# Side-chain swaps in a minibinder for an SgcJ/EcaC family oxidoreductase

The target is an SgcJ/EcaC family oxidoreductase from Streptomycetaceae.

Target sequence: MNSVNSTAETQIRGLWDAMRSAWATGDAEAFAAVFTENCDFTTVRGERMRGRSDISESHGRLFRSTYRSTRLDTVIRSIRYLCPDLATVIVESTVTAFDGAALVGTHALAVVERTTVSGTETWQITAFHNMVPIRMPAP

Starting binder: GYTPEEQVEAFREAIRELEEDEEYEGAPYFDWEPVEDPDNPEAPNLVHATLMTPYGEEAARVTILKAELYELIRELPHQI

Co-folded model of the target and the binder:
Amino acid sequence: MNSVNSTAETQIRGLWDAMRSAWATGDAEAFAAVFTENCDFTTVRGERMRGRSDISESHGRLFRSTYRSTRLDTVIRSIRYLCPDLATVIVESTVTAFDGAALVGTHALAVVERTTVSGTETWQITAFHNMVPIRMPAP
Amino acid sequence: GYTPEEQVEAFREAIRELEEDEEYEGAPYFDWEPVEDPDNPEAPNLVHATLMTPYGEEAARVTILKAELYELIRELPHQI
């Protein structure tokens, strides 16, 4: 079991650190950079963005509009290695306005992969499926 | 005229109409900005909010409390 690999785990957690930093500054290119070029990204609405360019354009618009002046907080619940270069990540996130109002909480399943580019090993998100838990009213 | 509650409800209805219109691909979103009025002590709590179609066209506009815009955002089908 590779769940205790401190280098890979640090690099995988670093993807969400970078995502949070990019969100706080509204930097769509930095946000999209944590994803692979051909990442499959499914929104809470079930809409599918294909690839880094679509992810950047969509989030950039939201950073300038609905989610302007917000921050993203993330908590990784689990990292599970399917093989040395491939893992699933369960993450819970909150989008909060800078004045402190929580706007949305999401759960996501991500697939992360390790690749080698010019002799450098990197981890990136290659699939991301977001959702908002539905609260069921008591009977 | 419209009370603040009636304005919010009209804006909510506009959101629902966009969501139900089969001709739109994608979700509506908000463009918004702070109210700048040094003669109005409530201005720091107010925003001008514009409901945008998925194609970037204005569908509705309201001036409301920032807290009320946050409630609308919480209820919007999210695009993230």

Every structure and every change in binding here is computed, not measured.

## The binder's strand and nearby loops

Does F30->L/I73->M move binding up or down, or leave it flat?

Result: Down, by prediction, so the starting binder remains the baseline, the best design so far. L30 keeps the backbone hydrogen bonds to target T66, while M73 adds target Y67 to the helix's packing against T66 and L103. These contacts don't explain the loss.

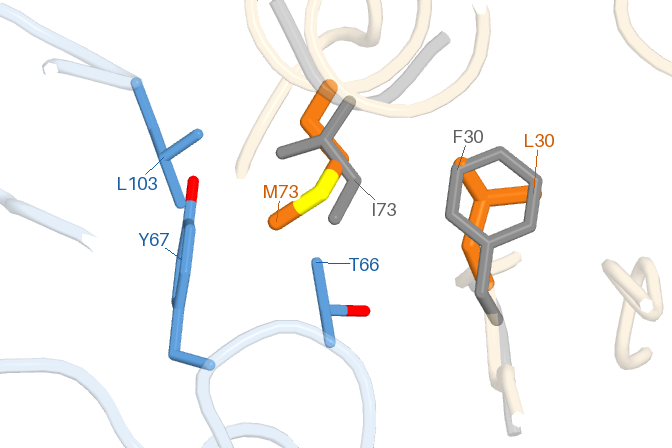
F30->L/I73->M, with old side chains gray, new ones orange, and target T66, Y67 and L103 blue. Only one of the repeated predictions is pictured each time, with dashes for its possible hydrogen bonds; the description keeps to bonds found in a majority of the models.

Does P77->Y strengthen binding?

Result: No, predicted binding weakens. In the binder's tail, proline rests against target R45, whereas tyrosine meets target V44 and V132. Proline's rigid ring may help shape the tail, and it stays.

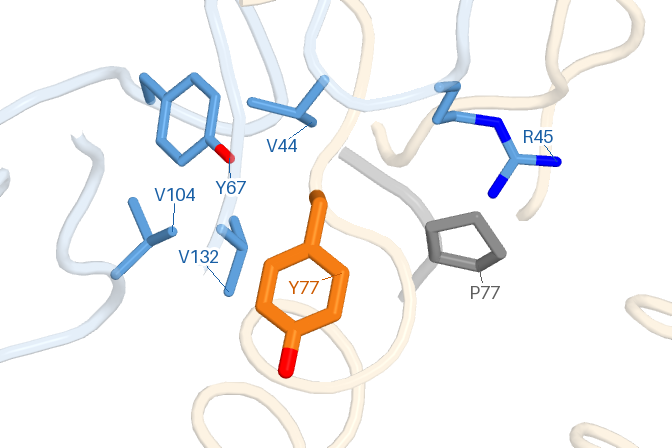
P77->Y with target V44, R45 and V132.

With F30->M, does the binder become less sticky?

Result: No, it is predicted to be about equally sticky, and the baseline stands. Methionine preserves the strand's hydrogen bonds to target T66. These use the binder's backbone, which probably explains why the aromatic ring is dispensable.

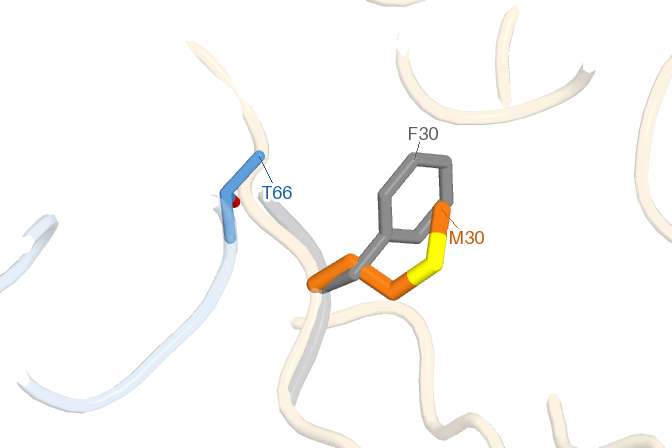
F30->M beside target T66.

Any binding benefit from P44->E?

Result: No predicted benefit or harm, so P44 stays. Neither residue makes lasting contact with the target from this loop. Elsewhere, binder E19 loses its salt bridge to target R45 at no apparent cost.

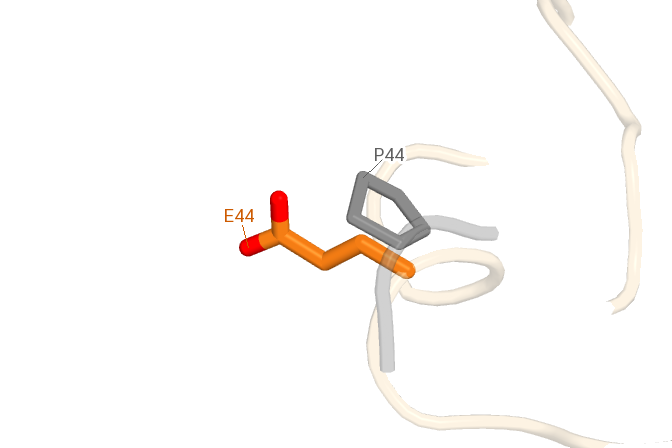
P44->E, with no target residue close enough to draw.

Does Y55->N/E68->Q gain or lose affinity against the baseline?

Result: Neither; computed affinity is roughly conserved, and the swaps are not kept. Binder positions 55, in a loop, and 68, in the second helix, have no stable target contact before or after.

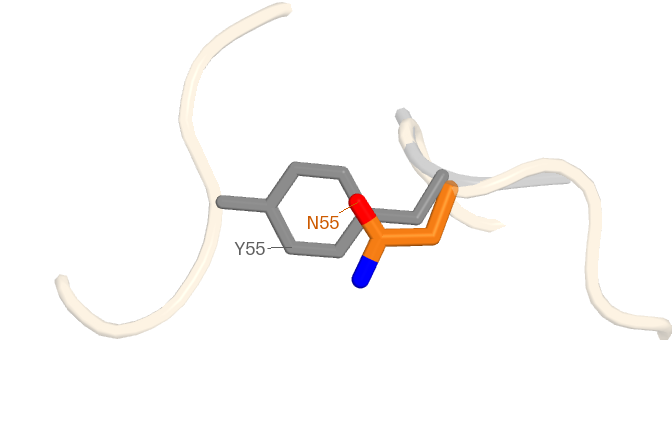
Y55->N, with no target residue in drawing range.

Is binding up, down or flat with K66->N/Q79->V?

Result: Down, in the model. Binder K66 only grazes target D99, and asparagine loses that touch. In the tail, Q79 brushes target T43, R45, R61 and L62, while valine settles against target M49. Losing a positive charge near aspartate could hurt, as could putting a branched side chain in the tail.

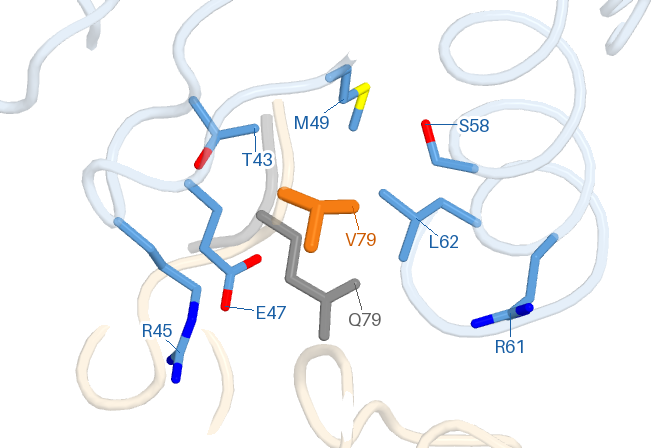
Q79->V among target T43, R45, M49, R61 and L62.

## Around target R45, R61 and R68

Does Y29->Q/P54->Q tighten binding?

Result: No, predicted binding is far weaker. In the baseline, Y29 lies against target R61 and S65, and the backbone of P54 hydrogen-bonds to that same arginine. The variant cannot be placed reliably on the target. Removing an aromatic face and loosening a loop are both plausible causes.

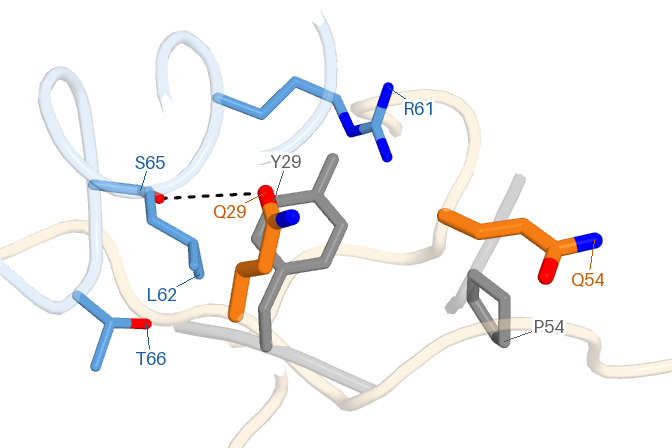
Y29->Q/P54->Q with target R61, L62, S65 and T66.

Does G26->S/A27->V make the binder less sticky?

Result: Yes, it is predicted to be less sticky. V27 keeps alanine's packing against target R45 and adds a backbone hydrogen bond to target E47, which S26 only skims. However, binder E19 and P54 lose their links to target R45 and R61, respectively. Larger residues in this loop may disturb the surrounding fit.

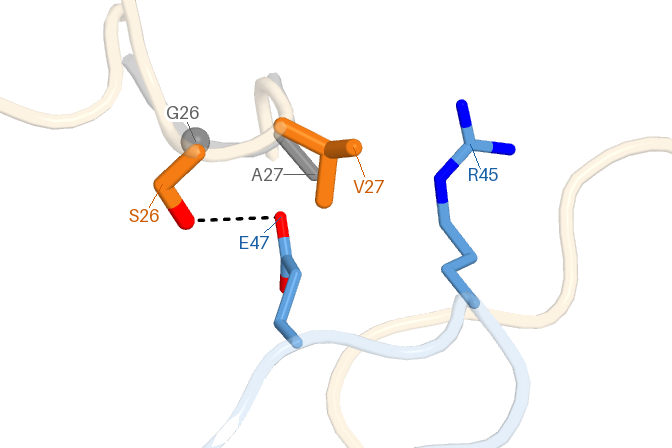
G26->S/A27->V beside target R45 and E47.

Is there any benefit from W32->V/Y70->W?

Result: None; the pair is a predicted liability. V32 retains the backbone bond to target R68 but loses tryptophan's packing there and its hydrogen bond to the backbone of target S65. On the helix, W70 keeps tyrosine's hydrogen bond to target D99 and contact with A97 and L103, but no longer nestles against D99 and A101. Binder P54 also lets go of target R61. Poorer packing at either site could be responsible.

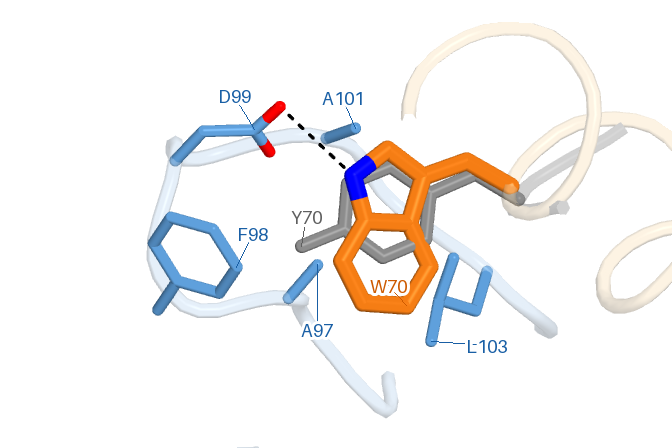
Y70->W with target A97, D99, A101 and L103.

Does W32->Y/P77->E gain or lose affinity?

Result: It loses a great deal of predicted affinity, and no trustworthy bound arrangement emerges. The swaps replace the tryptophan lying against target R68 and the proline against target R45. Disturbing strand and tail together may be too much, though their effects can't be separated.

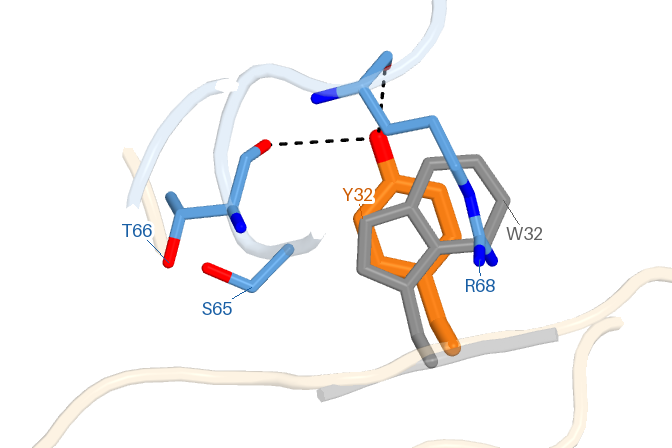
W32->Y beside target S65, T66 and R68.

## The tail and its neighbours

Up, down or flat: what does Q79->Y do to binding?

Result: Down, as modelled. Tyrosine replaces glutamine's glancing contacts with packing against target M49 and L62. More hydrophobic contact sounds useful, but the variant carrying valine here also loses ground, suggesting that this spot accommodates bulky or branched groups poorly.

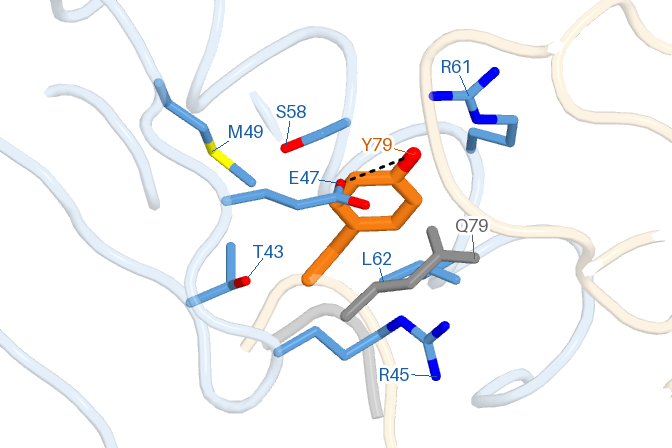
Q79->Y among target R45, M49, S58 and L62.

Does Y29->R/H78->T strengthen binding?

Result: No, it is expected to weaken it. R29 puts a positive charge beside target R61, where repulsion is likely. T78 retains histidine's hydrogen bond to target Y67 but loses the backbone pairing with target R45 and the packing against V104. Binder E19 and P54 lose their contacts too, although G26 gains a bond to target E47. Either swap could be the cause.

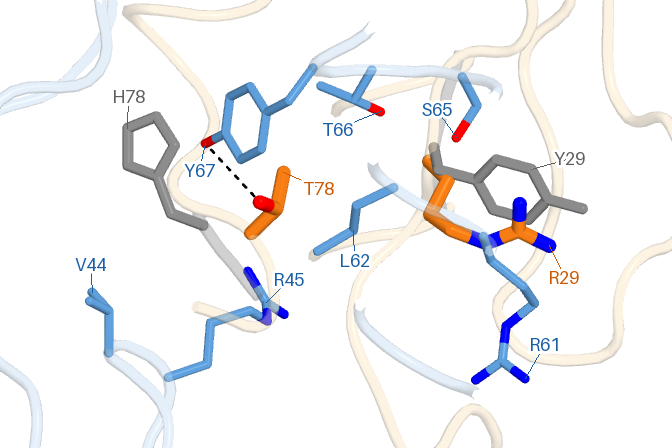
Y29->R/H78->T with target R45, R61, L62 and Y67.

With R74->E/H78->E, is the binder less sticky?

Result: Yes, far less sticky by prediction, and the starting binder is still the baseline. R74 hydrogen-bonds to the backbone of target A102 and leans on L103, while H78 engages target R45, Y67 and V104. The variant's placement is too uncertain to show new contacts, but charged glutamate cannot donate a side-chain hydrogen bond as arginine does, which may contribute.

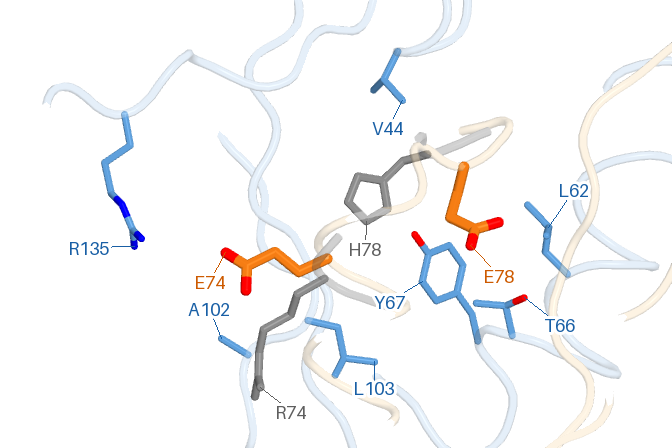
R74->E/H78->E with target Y67, A102, L103 and R135.

## The chain ends, first helix and strand

Any binding benefit from T3->V?

Result: Yes, a predicted benefit, and this variant becomes the baseline. Neither residue makes steady target contact from the binder's N-terminal loop, and binder E19 loses its salt bridge to target R45. The contacts offer no explanation for the gain.

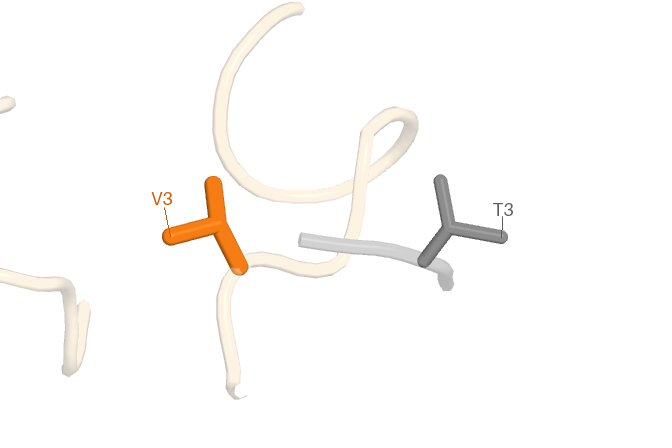
T3->V, with the old binder laid onto the new pose and no target residue close enough to draw.

Does E19->A/H78->D gain or lose affinity against this baseline?

Result: It loses predicted affinity sharply. Here H78 rests against target V44 and V104 and hydrogen-bonds to Y67; aspartate holds on to Y67 alone. Binder I80 slips off target W23, while binder Q79 gains a hydrogen bond to target S58. On the first helix, E19 has no stable contact in this baseline, and alanine merely brushes target R45.

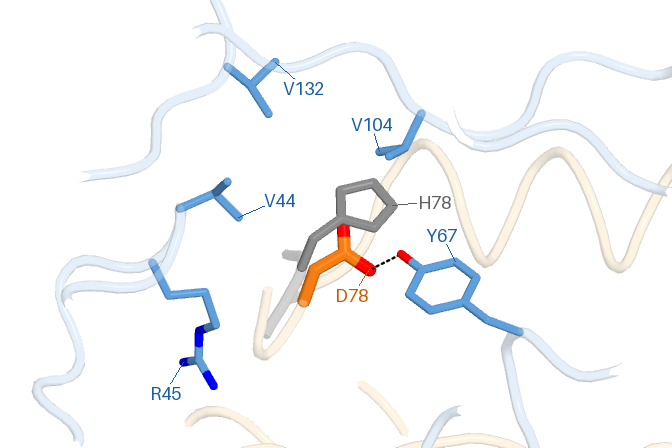
H78->D with target V44, R45, Y67 and V104.

Is binding up, down or flat with H78->D alone?

Result: Down, by prediction, so H78 stays. Aspartate only skims the target around V44 and Y67, and binder Q79 and I80 shift contacts as in the previous variant. A short, charged side chain probably suits this greasy patch poorly. The loss is smaller than with E19->A included, suggesting that E19 matters, at least alongside D78.

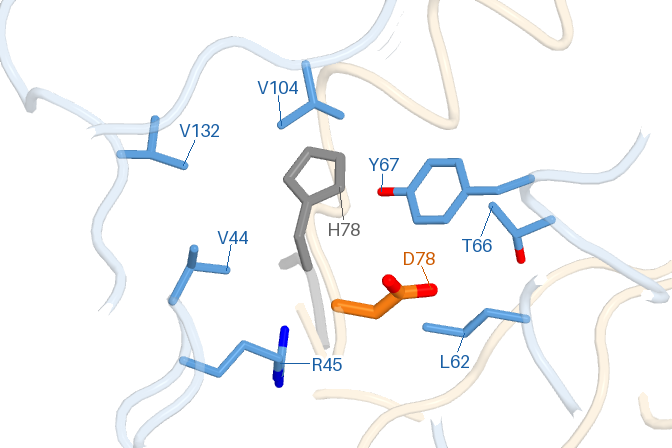
H78->D among target V44, L62, T66, Y67 and V104.

Does F30->I/Q79->G strengthen binding?

Result: Yes, it strengthens predicted binding, and both swaps join the baseline. I30 preserves the backbone bonds to target T66. Q79 sits against target L62 in the preceding baseline, whereas glycine only brushes that region, and binder E19 regains its salt bridge to target R45. Glycine may give the tail room to settle, consistent with the valine and tyrosine variants, but neither swap is tested alone.

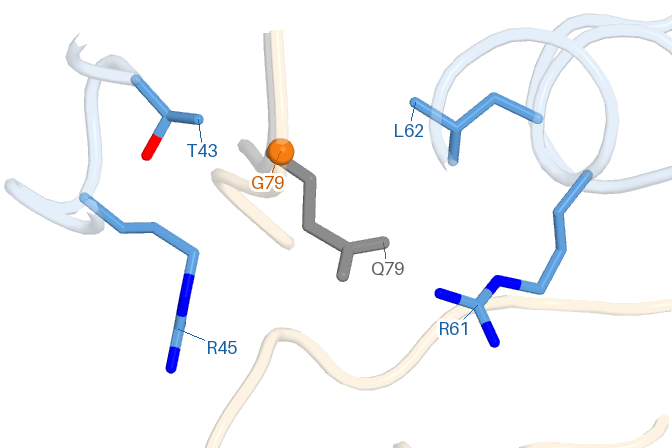
Q79->G with target T43, R45, R61 and L62.

## The whole interface

The best design carries T3->V/F30->I/Q79->G. It is predicted to bind far better than the starting binder, with a confidently modelled interface.

Final binder: GYVPEEQVEAFREAIRELEEDEEYEGAPYIDWEPVEDPDNPEAPNLVHATLMTPYGEEAARVTILKAELYELIRELPHGI

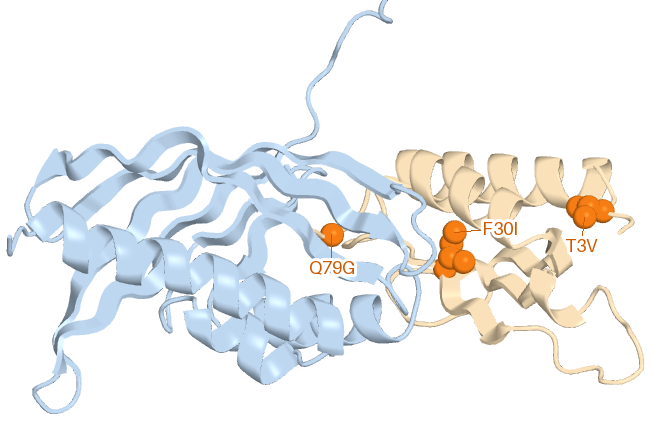
The final complex, with the target pale blue, the binder pale orange, and side chains that differ from the start as orange spheres.

The predictions favor a binder strand that pairs with target T66 through the backbone at position 30, where phenylalanine, methionine and isoleucine all appear acceptable. Aromatic Y29 and W32 flank it, lying against target R61 and R68. On the helix, aromatic Y70, hydrophobic I73 and the hydrogen-bond donor R74 gather around target L103. Acidic E19 and E33 form salt bridges with target R45 and R68 in the final model. Much of this rests on contacts and paired swaps, so individual contributions are uncertain.

In the binder's tail, the predictions favor proline at 77, histidine at 78 and hydrophobic I80 beside target Y67, and glycine at 79 together with I30. Valine at 3 helps for reasons the contacts don't reveal. Single swaps argue against tyrosine at 77 or 79 and aspartate at 78. Paired swaps add a more tentative warning against enlarging binder residues 26 and 27, shrinking W32, making 74 acidic, or placing positive charge beside target R61.